# Tuning an antibody against Gar1, one side chain at a time

The target is Gar1, a component of the H/ACA RNA-protein complex, here from an Asgard archaeon. The sequence may cover just one domain.

Target: MERERIKKLGAVEYFTDLGHAIVHDPPKLPKIGSNVVTERMEHIGKIADIFGPVKSPYVSIRIKPQYKETIEVDTTLYVIDRKPPNVRQRKKSYSHKYSKAIKK

Starting antibody Fv: VH: EVKLVESGGDLVKPGGSLKLSCAASGFTFDDYNMSWVRQTPDKRLEWVATITFVLNKKYYPDSVKGRFTISRDNAKNTLYLQIDSLKSEDTAIYFCARDIFFEGEDYWGQGTSVTVSS VL: DIVMTQSPATLSVTPGDRVSLSCRASQTVAKLLHWYQQKSHESPRLLIKFADQLESGIPSRFSGSGSGSDFTLSINSVEPEDVGVYYCQNTRDLPFTFGGGTKLEIK

Co-folded model of the target and the binder:
């Protein structure tokens, strides 16, 4: 069974006073802490919270400082399943390739 | 150790074609965007293609769009660049580079040389 | 296309000097600006991402600053091994343009 690595979250509806982006009523409910990207695959932040009505929830996204000036209302956001690589020097990488569903 | 090794550069005539390859090792290839960046004889750097690791979205500057095709084979840990309708302006060293989330190119190969000459 | 303009074109210095290299964008790139070093006969190497975030393994004498359209790469005490060409790159908008480079030399 092929695992979907990207799921549409939705367009930014507004920003909170703390600068979080808010998306309303995503097609599929994301997990808190999931990585959030733009259509172009810029990693702009993570899912911070989910709130509001059970049938029409709101999703809060904490935006990285470098992207706070570039993300605006109506920007479409996505959630991806992406494990960060081990980029530390002198540690051997264990990133041997398996099936596409099992990485690192 | 991240390693990127390009091959396939050659001397070709205008209007010709080449396919460049980049063999990747030392990281989970499937989890990275991959790019081609070229360096012309005047030492200028020019980004020429990126393919995303999710959905294989492909991006090009207008200068090469329609002539260049980036592709990847994740089973072989290999990145490709098909370069068609070659012009003298395409003469350059072509580098394979690793990218994640467009945060810059964090590892580069040694490059492969393409010369377009009549 | 966002034009990235680097100055000076060439900078000749003595080991131990503090140096600054300028990169200017024709439009705002916010902090979506990266710096690379290319030593003679080598491939480029990422030094700094997002204007001011030093890459792992890069000596702490390198630093970056700026936001919007004006950016600076600084080396607080130049070493002989720092000789090379330094490039800035925009990733705010396609195409991802590079500056023309600043060549750093030792006198």
């Amino acid at each position: 069974m092929e695992r979907e690595r990207i799921k549409k979250l939705g367009a930014v509806e507004y920003f909170t006073d703390l600068g979080h982006a808010i998306v309303h009523d995503p097609p599929k409910l994301p997990k808190i802490g999931s990585n959030v990207v733009t259509e172009r695959m810029e990693h702009i932040g993570k899912i911070a919270d989910i709130f509001g009505p059970v049938k029409s929830p709101y999703v809060s996204i904490r935006i990285k400082p470098q992207y706070k000036e570039t993300i605006e209302v109506d920007t479409t956001l996505y959630v991806i399943d992406r494990k960060p690589p081990n980029v530390r020097q002198r540690k051997k990488s264990y990133s041997h390739k398996y099936s596409k569903a099992i990485k690192k | 150790e991240v390693k990127l090794v390009e091959s396939g550069g050659d001397l070709v005539k205008p209007g010709g074609s080449l396919k460049l390859s980049c063999a990747a090792s030392g990281f989970t290839f499937d989890d990275y965007n991959m790019s081609w960046v070229r360096q012309t004889p005047d030492k200028r750097l020019e980004w020429v293609a990126t393919i995303t690791f999710v959905l294989n979205k492909k991006y090009y500057p207008d200068s090469v769009k329609g002539r260049f095709t980036i592709s990847r084979d994740n089973a072989k840990n290999t990145l490709y660049l098909q370069i068609d309708s070659l012009k003298s302006e395409d003469t350059a060293i072509y580098f394979c580079a690793r990218d994640i989330f467009f945060e810059g190119e964090d590892y580069w190969g040694q490059g492969t040389s393409v010369t377009v000459s009549s | 296309d966002i034009v990235m303009t680097q100055s000076p074109a060439t900078l000749s210095v003595t080991p131990g000097d503090r140096v600054s290299l300028s990169c200017r964008a024709s439009q705002t790139v916010a902090k979506l600006l990266h710096w690379y070093q290319q030593k003679s006969h080598e491939s480029p190497r990422l030094l700094i991402k997002f204007a001011d975030q030093l890459e792992s393994g890069i000596p702490s004498r390198f630093s970056g600053s700026g936001s919007g359209s004006d950016f600076t790469l600084s080396i607080n005490s130049v070493e002989p091994e720092d000789v090379g060409v330094y490039y800035c790159q925009n990733t705010r908008d396609l195409p991802f343009t590079f500056g023309g480079g600043t060549k750093l030399e030792i006198k």

The site on Gar1 combines a nonpolar patch (Ile6, Val37, Met41, Ile80), a charged loop from Glu39 to His43, and a helical stretch around Gln66 and Tyr67. Numbering runs sequentially along each chain, without an antibody scheme. Every structure and effect on binding here comes from computer prediction, not measurement. Each variant makes one swap in the working design, the best so far.

## The heavy-chain loops

Q: Heavy-chain Leu55, in CDR-H2, only grazes the target's Ile6. What does L55Q do?

A: Predicted affinity is lower. Gln55 does rest against Ile6, so the contacts leave the drop unexplained.

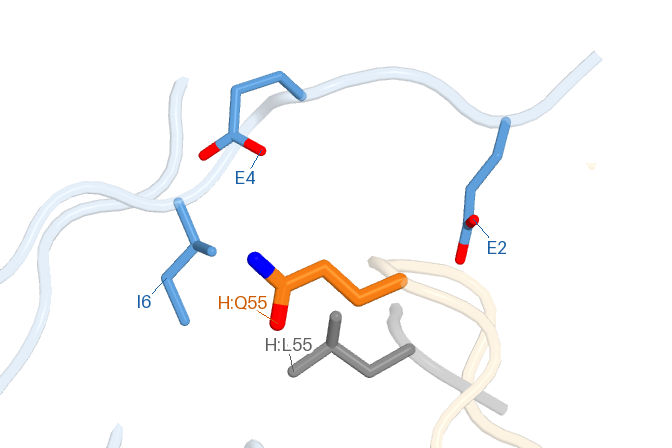
Heavy-chain L55Q near target Glu2, Glu4 and Ile6, with the old side chain gray, the new one orange and the target's residues blue. These views use one predicted model apiece and draw its polar contacts as dashes; the text counts only contacts that most of the models share.

Q: Nearby, heavy-chain Phe53 lies against target Arg5 and Ile80. How does F53T fare?

A: Predicted affinity is far lower, and the complex has no reliable pose. A small threonine probably cannot replace the broad surface that the ring offers to both residues.

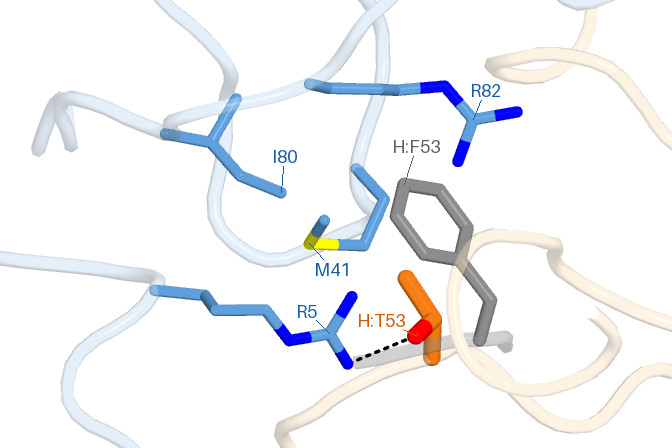
Heavy-chain F53T with target Arg5, Met41, Ile80 and Arg82.

Q: In CDR-H3, heavy-chain Phe102 leans on target Arg40. What happens with F102W?

A: Predicted affinity is higher, and this variant becomes the working design. The pose shifts, and Trp102 spans target Arg40, Met41 and Glu42 while hydrogen-bonding to the Arg40 backbone. Tryptophan has a larger ring system and an NH donor that phenylalanine lacks, which likely suits this loop.

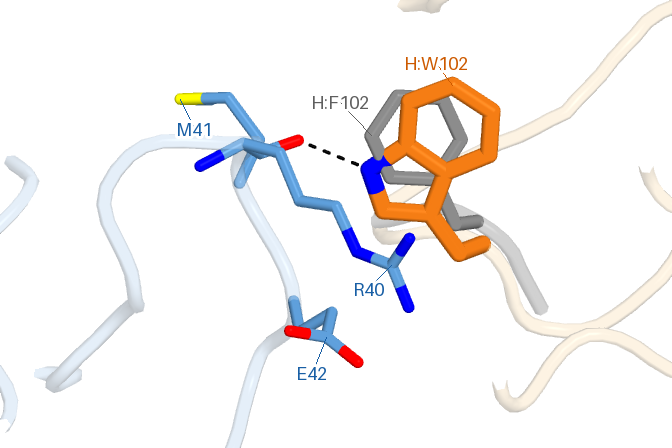
Heavy-chain F102W with target Arg40, Met41 and Glu42.

Q: Heavy-chain Val54 now touches target Arg5, Ile6, Met41 and Ile80. What about V54I?

A: Predicted affinity is about the same, so valine stays. Ile54 keeps all those partners except Ile80. Heavy-chain Leu55 gains a backbone hydrogen bond to target Glu2, while heavy-chain Thr52 loses touch with Met41. These changes may simply cancel.

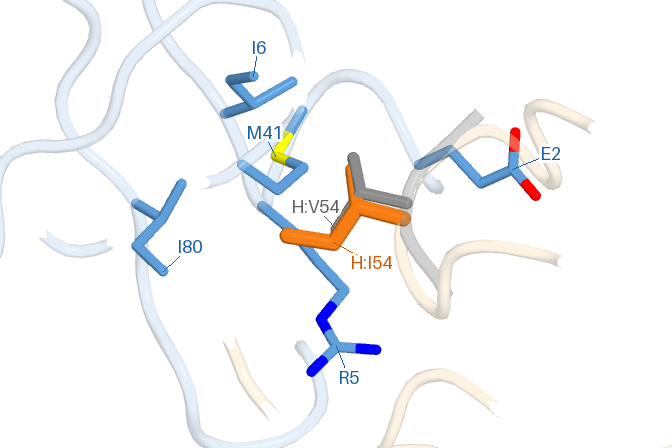
Heavy-chain V54I with target Arg5, Ile6, Met41 and Ile80.

Q: Heavy-chain Phe101 nestles among target Val37, Met41, His43, Ile80 and Arg82. What is the effect of F101Y?

A: The swap lowers predicted affinity. Tyr101 trades Met41 and Arg82 for Pro84. Heavy-chain Asp31 gains a salt bridge to Arg82, but heavy-chain Ile100 loses contact with that arginine. The added hydroxyl is probably a poor fit for this largely nonpolar spot.

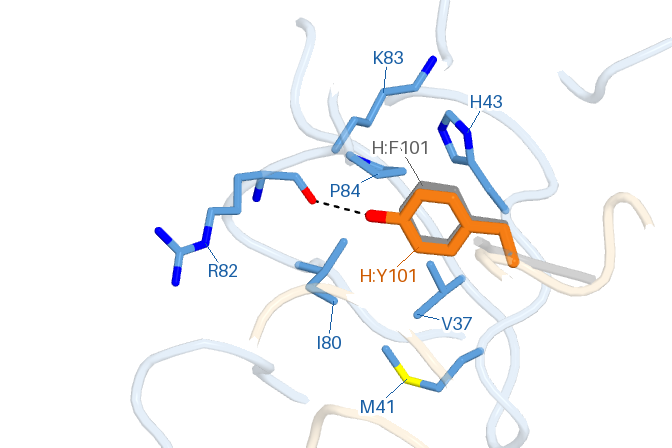
Heavy-chain F101Y with target Val37, Met41, His43, Ile80 and Pro84.

## The light chain and the target's helix

Q: Light-chain Leu32, in CDR-L1, sits against target Gln66 and Tyr67. How does L32M compare?

A: It comes out with lower predicted affinity. Met32 keeps Tyr67 but loses Gln66. Both side chains are hydrophobic, so leucine's compact, branched shape may be what matters.

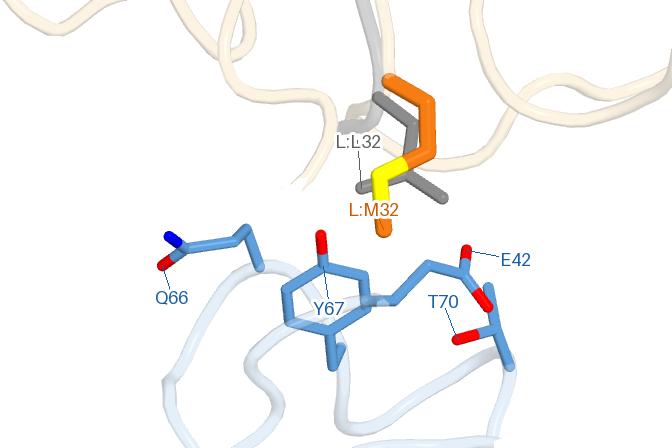
Light-chain L32M with target Gln66 and Tyr67.

Q: Light-chain Phe50, in CDR-L2, touches the same two target residues. What comes of F50W?

A: Predicted affinity falls a long way. Trp50 holds on to Gln66 alone, the pose shifts, and heavy-chain Lys57 loses its hydrogen bond to the backbone of target Glu39. The larger ring seems not to fit beside the helix without moving the whole antibody.

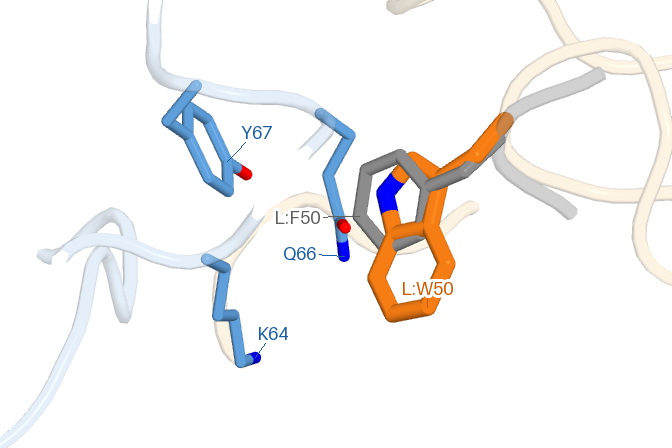
Light-chain F50W with target Lys64, Gln66 and Tyr67.

Q: What if light-chain Leu32, with its contacts to target Gln66 and Tyr67, takes the swap L32Y?

A: Predicted affinity is much lower. The antibody adopts a different pose, in which Tyr32 hydrogen-bonds to target Arg40 and Glu42 and also touches Thr70. The Gln66 and Tyr67 contacts are gone, and the new bonds apparently do not make up for the lost fit.

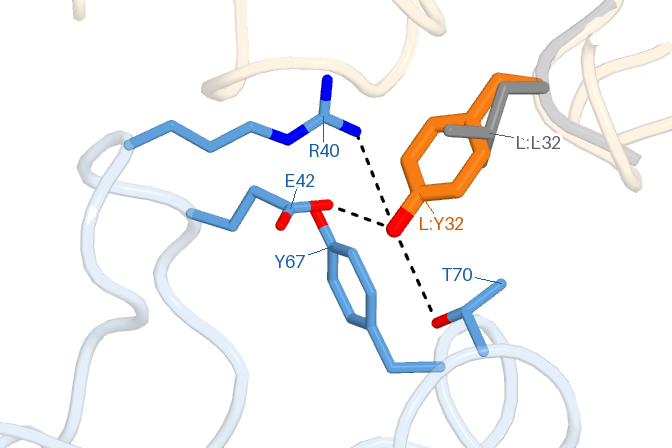
Light-chain L32Y with target Arg40, Glu42, Tyr67 and Thr70, the old binder laid onto the new pose.

## CDR-H3 and the neighboring light chain

Q: Heavy-chain Ile100 rests on target Arg82. What does I100Y bring?

A: It gives higher predicted affinity and joins Trp102 in the working design. In a shifted pose, Tyr100 lies along target Lys83, Pro84, Pro85 and Asn86, hydrogen-bonding to the backbone of Pro84 and Asn86. Other heavy-chain residues engage too: Asp31 meets Pro84, Tyr32 bonds to the Pro85 backbone, and the Val2 backbone bonds to Gln89. Heavy-chain Phe101 gives up Arg82.

Aromatic rings pair well with prolines, and tyrosine can also bond to exposed backbone. That combination plausibly anchors this target loop against the heavy chain.

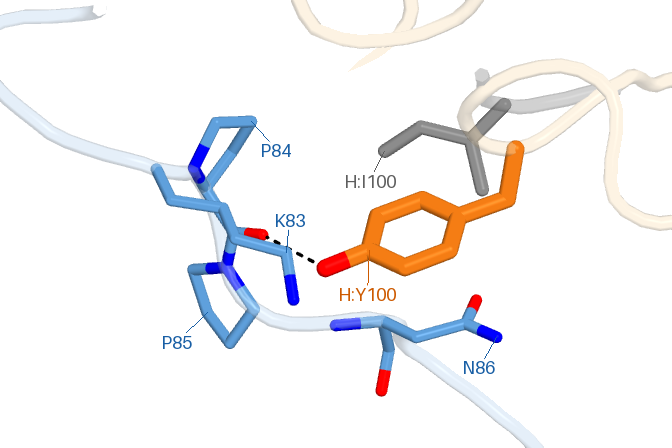
Heavy-chain I100Y with target Lys83, Pro84, Pro85 and Asn86, the old binder laid onto the new pose.

Q: Heavy-chain Trp102 covers target Arg40 to Glu42 and bonds to the Arg40 backbone. With Tyr100 present, what does the reversal W102F do?

A: Predicted affinity is lower, so tryptophan stays. Phe102 touches the same three residues but cannot make the hydrogen bond. The pose shifts, and heavy-chain Val2 and Tyr32 lose bonds to target Gln89, Pro85 and Val87. Tryptophan's bond may help position the rest of the interface.

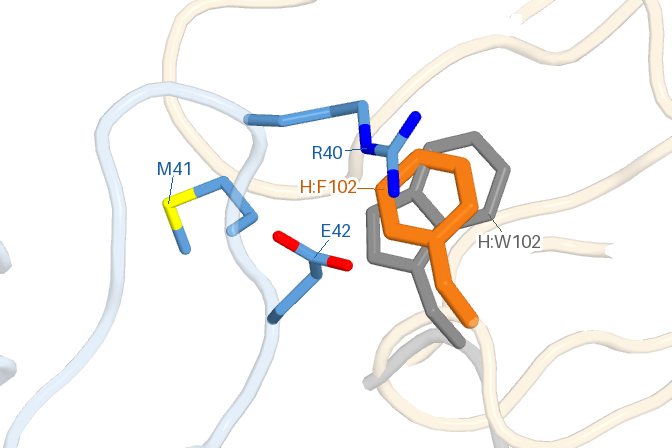
Heavy-chain W102F with target Arg40, Met41 and Glu42.

Q: Light-chain Leu32 now contacts target Thr70 as well as Gln66 and Tyr67. How does L32W do?

A: Far lower predicted affinity results, with no dependable pose to inspect. As with tyrosine, the ring is probably too bulky here.

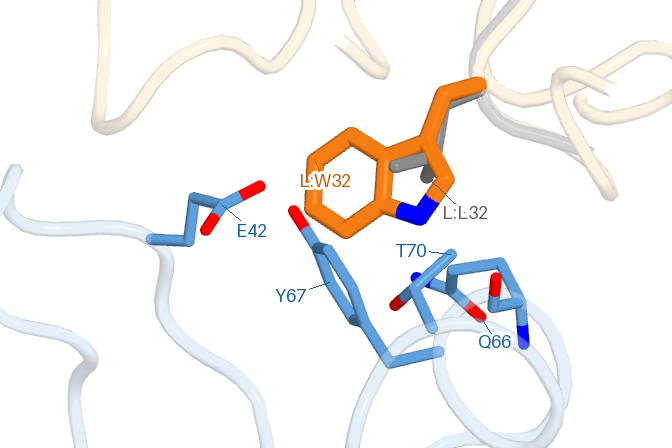
Light-chain L32W with target Glu42, Gln66, Tyr67 and Thr70, the variant laid onto the earlier design's pose.

Q: Heavy-chain Phe101 now sits among target Val37, Met41, His43, Ile80, Lys83 and Pro84. What follows from F101N?

A: Predicted affinity drops sharply. The pose shifts, and Asn101 touches target Glu42 and His43, bonding to the His43 backbone and to Tyr67. Some contacts appear elsewhere, including a salt bridge from light-chain Arg92 to target Glu72, but heavy-chain Asp31 loses Arg5 and Pro84. Taken with F101Y, this suggests that the patch prefers a large, wholly nonpolar side chain.

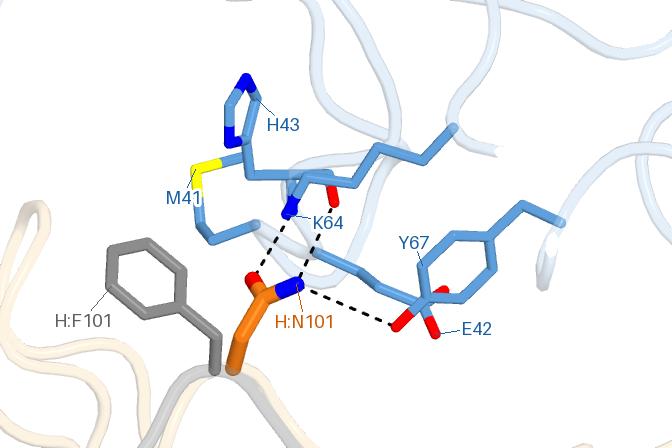
Heavy-chain F101N with target Glu42, His43 and Tyr67, the old binder laid onto the new pose.

Q: And L32N, replacing the light-chain leucine that meets target Gln66, Tyr67 and Thr70?

A: This variant has much lower predicted affinity. Asn32 merely brushes those residues, along with Arg40 and Glu42, and heavy-chain Val2 and Tyr32 lose bonds to the target loop around Val87. Asparagine is close to leucine in shape, so hydrophobicity appears to count as well.

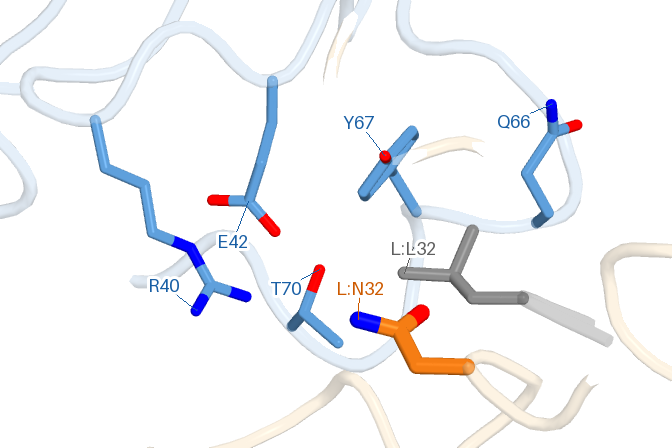
Light-chain L32N with target Arg40, Glu42, Gln66, Tyr67 and Thr70.

## CDR-H1 and CDR-H2

Q: Heavy-chain Gly26, in CDR-H1, hardly reaches target Val87. What does G26Q change?

A: Predicted affinity is essentially unchanged, and glycine stays. Gln26 finds no lasting partner. Heavy-chain Val2 and Tyr107 let go of target Gln89, while Tyr107 gains a bond to the Arg88 backbone. The position seems too peripheral for this side chain to contribute.

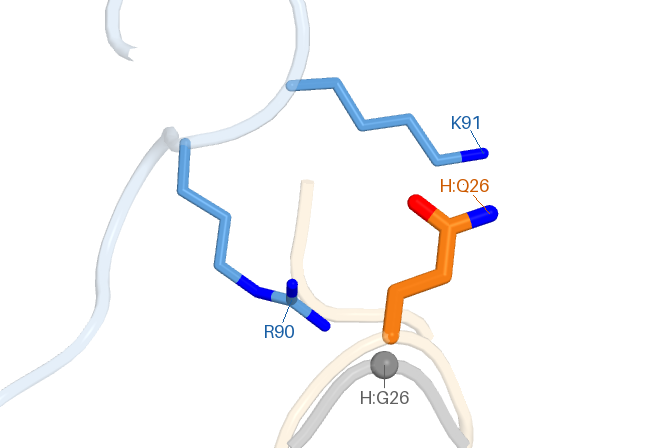
Heavy-chain G26Q with target Arg90 and Lys91.

Q: Heavy-chain Phe53 now touches target Arg5, Met41, Ile80 and Pro84. What is the result of F53E?

A: Predicted affinity is far lower, and no trustworthy pose emerges. Glutamate could in principle pair with Arg5, but the other neighbors are nonpolar. As with threonine, losing the ring is the likely cost.

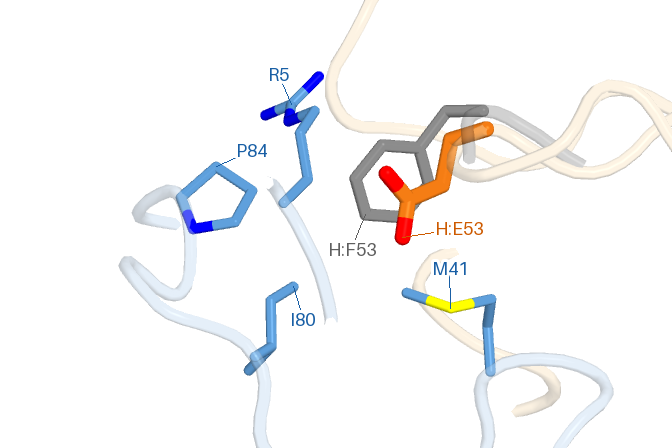
Heavy-chain F53E with target Arg5, Met41, Ile80 and Pro84, the variant laid onto the earlier design's pose.

## What Gar1 wants from a binder

The best design carries heavy-chain F102W and I100Y. Its predicted affinity is far higher than that of the starting antibody, and its interface is modelled with confidence.

Best design: VH: EVKLVESGGDLVKPGGSLKLSCAASGFTFDDYNMSWVRQTPDKRLEWVATITFVLNKKYYPDSVKGRFTISRDNAKNTLYLQIDSLKSEDTAIYFCARDYFWEGEDYWGQGTSVTVSS VL: DIVMTQSPATLSVTPGDRVSLSCRASQTVAKLLHWYQQKSHESPRLLIKFADQLESGIPSRFSGSGSGSDFTLSINSVEPEDVGVYYCQNTRDLPFTFGGGTKLEIK

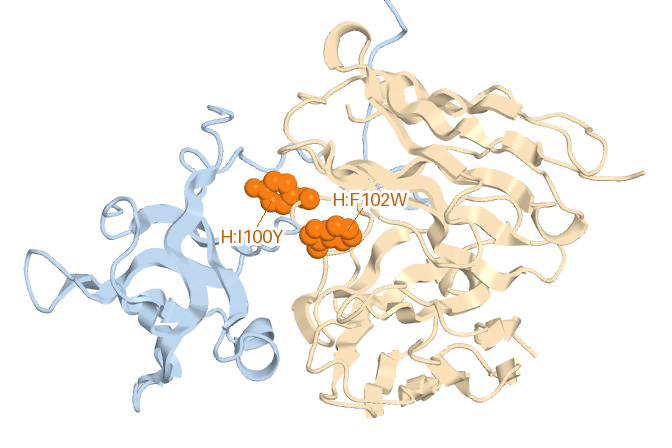
The whole final complex, with the target pale blue, the binder pale orange and the side chains that differ from the start as orange spheres.

The predictions favor four heavy-chain aromatics. Phe53 and Phe101 cover the target's nonpolar patch around Met41 and Ile80. Tyr100 and Trp102 each combine a broad ring with hydrogen bonding to the target backbone, along Lys83 to Asn86 and at Arg40 respectively. Heavy-chain Asp31, Lys57 and Glu103 add salt bridges to target Arg5, Glu39 and Lys64, though no variant tests them.

Against the target's Gln66 and Tyr67, the predictions favor a close hydrophobic fit from light-chain Leu32 and Phe50. They argue against larger rings at either position, methionine or asparagine at light-chain 32, and polar replacements at heavy-chain 53, 55 and 101. New hydrogen bonds are worth seeking where they preserve this packing, but are not predicted to make up for losing it.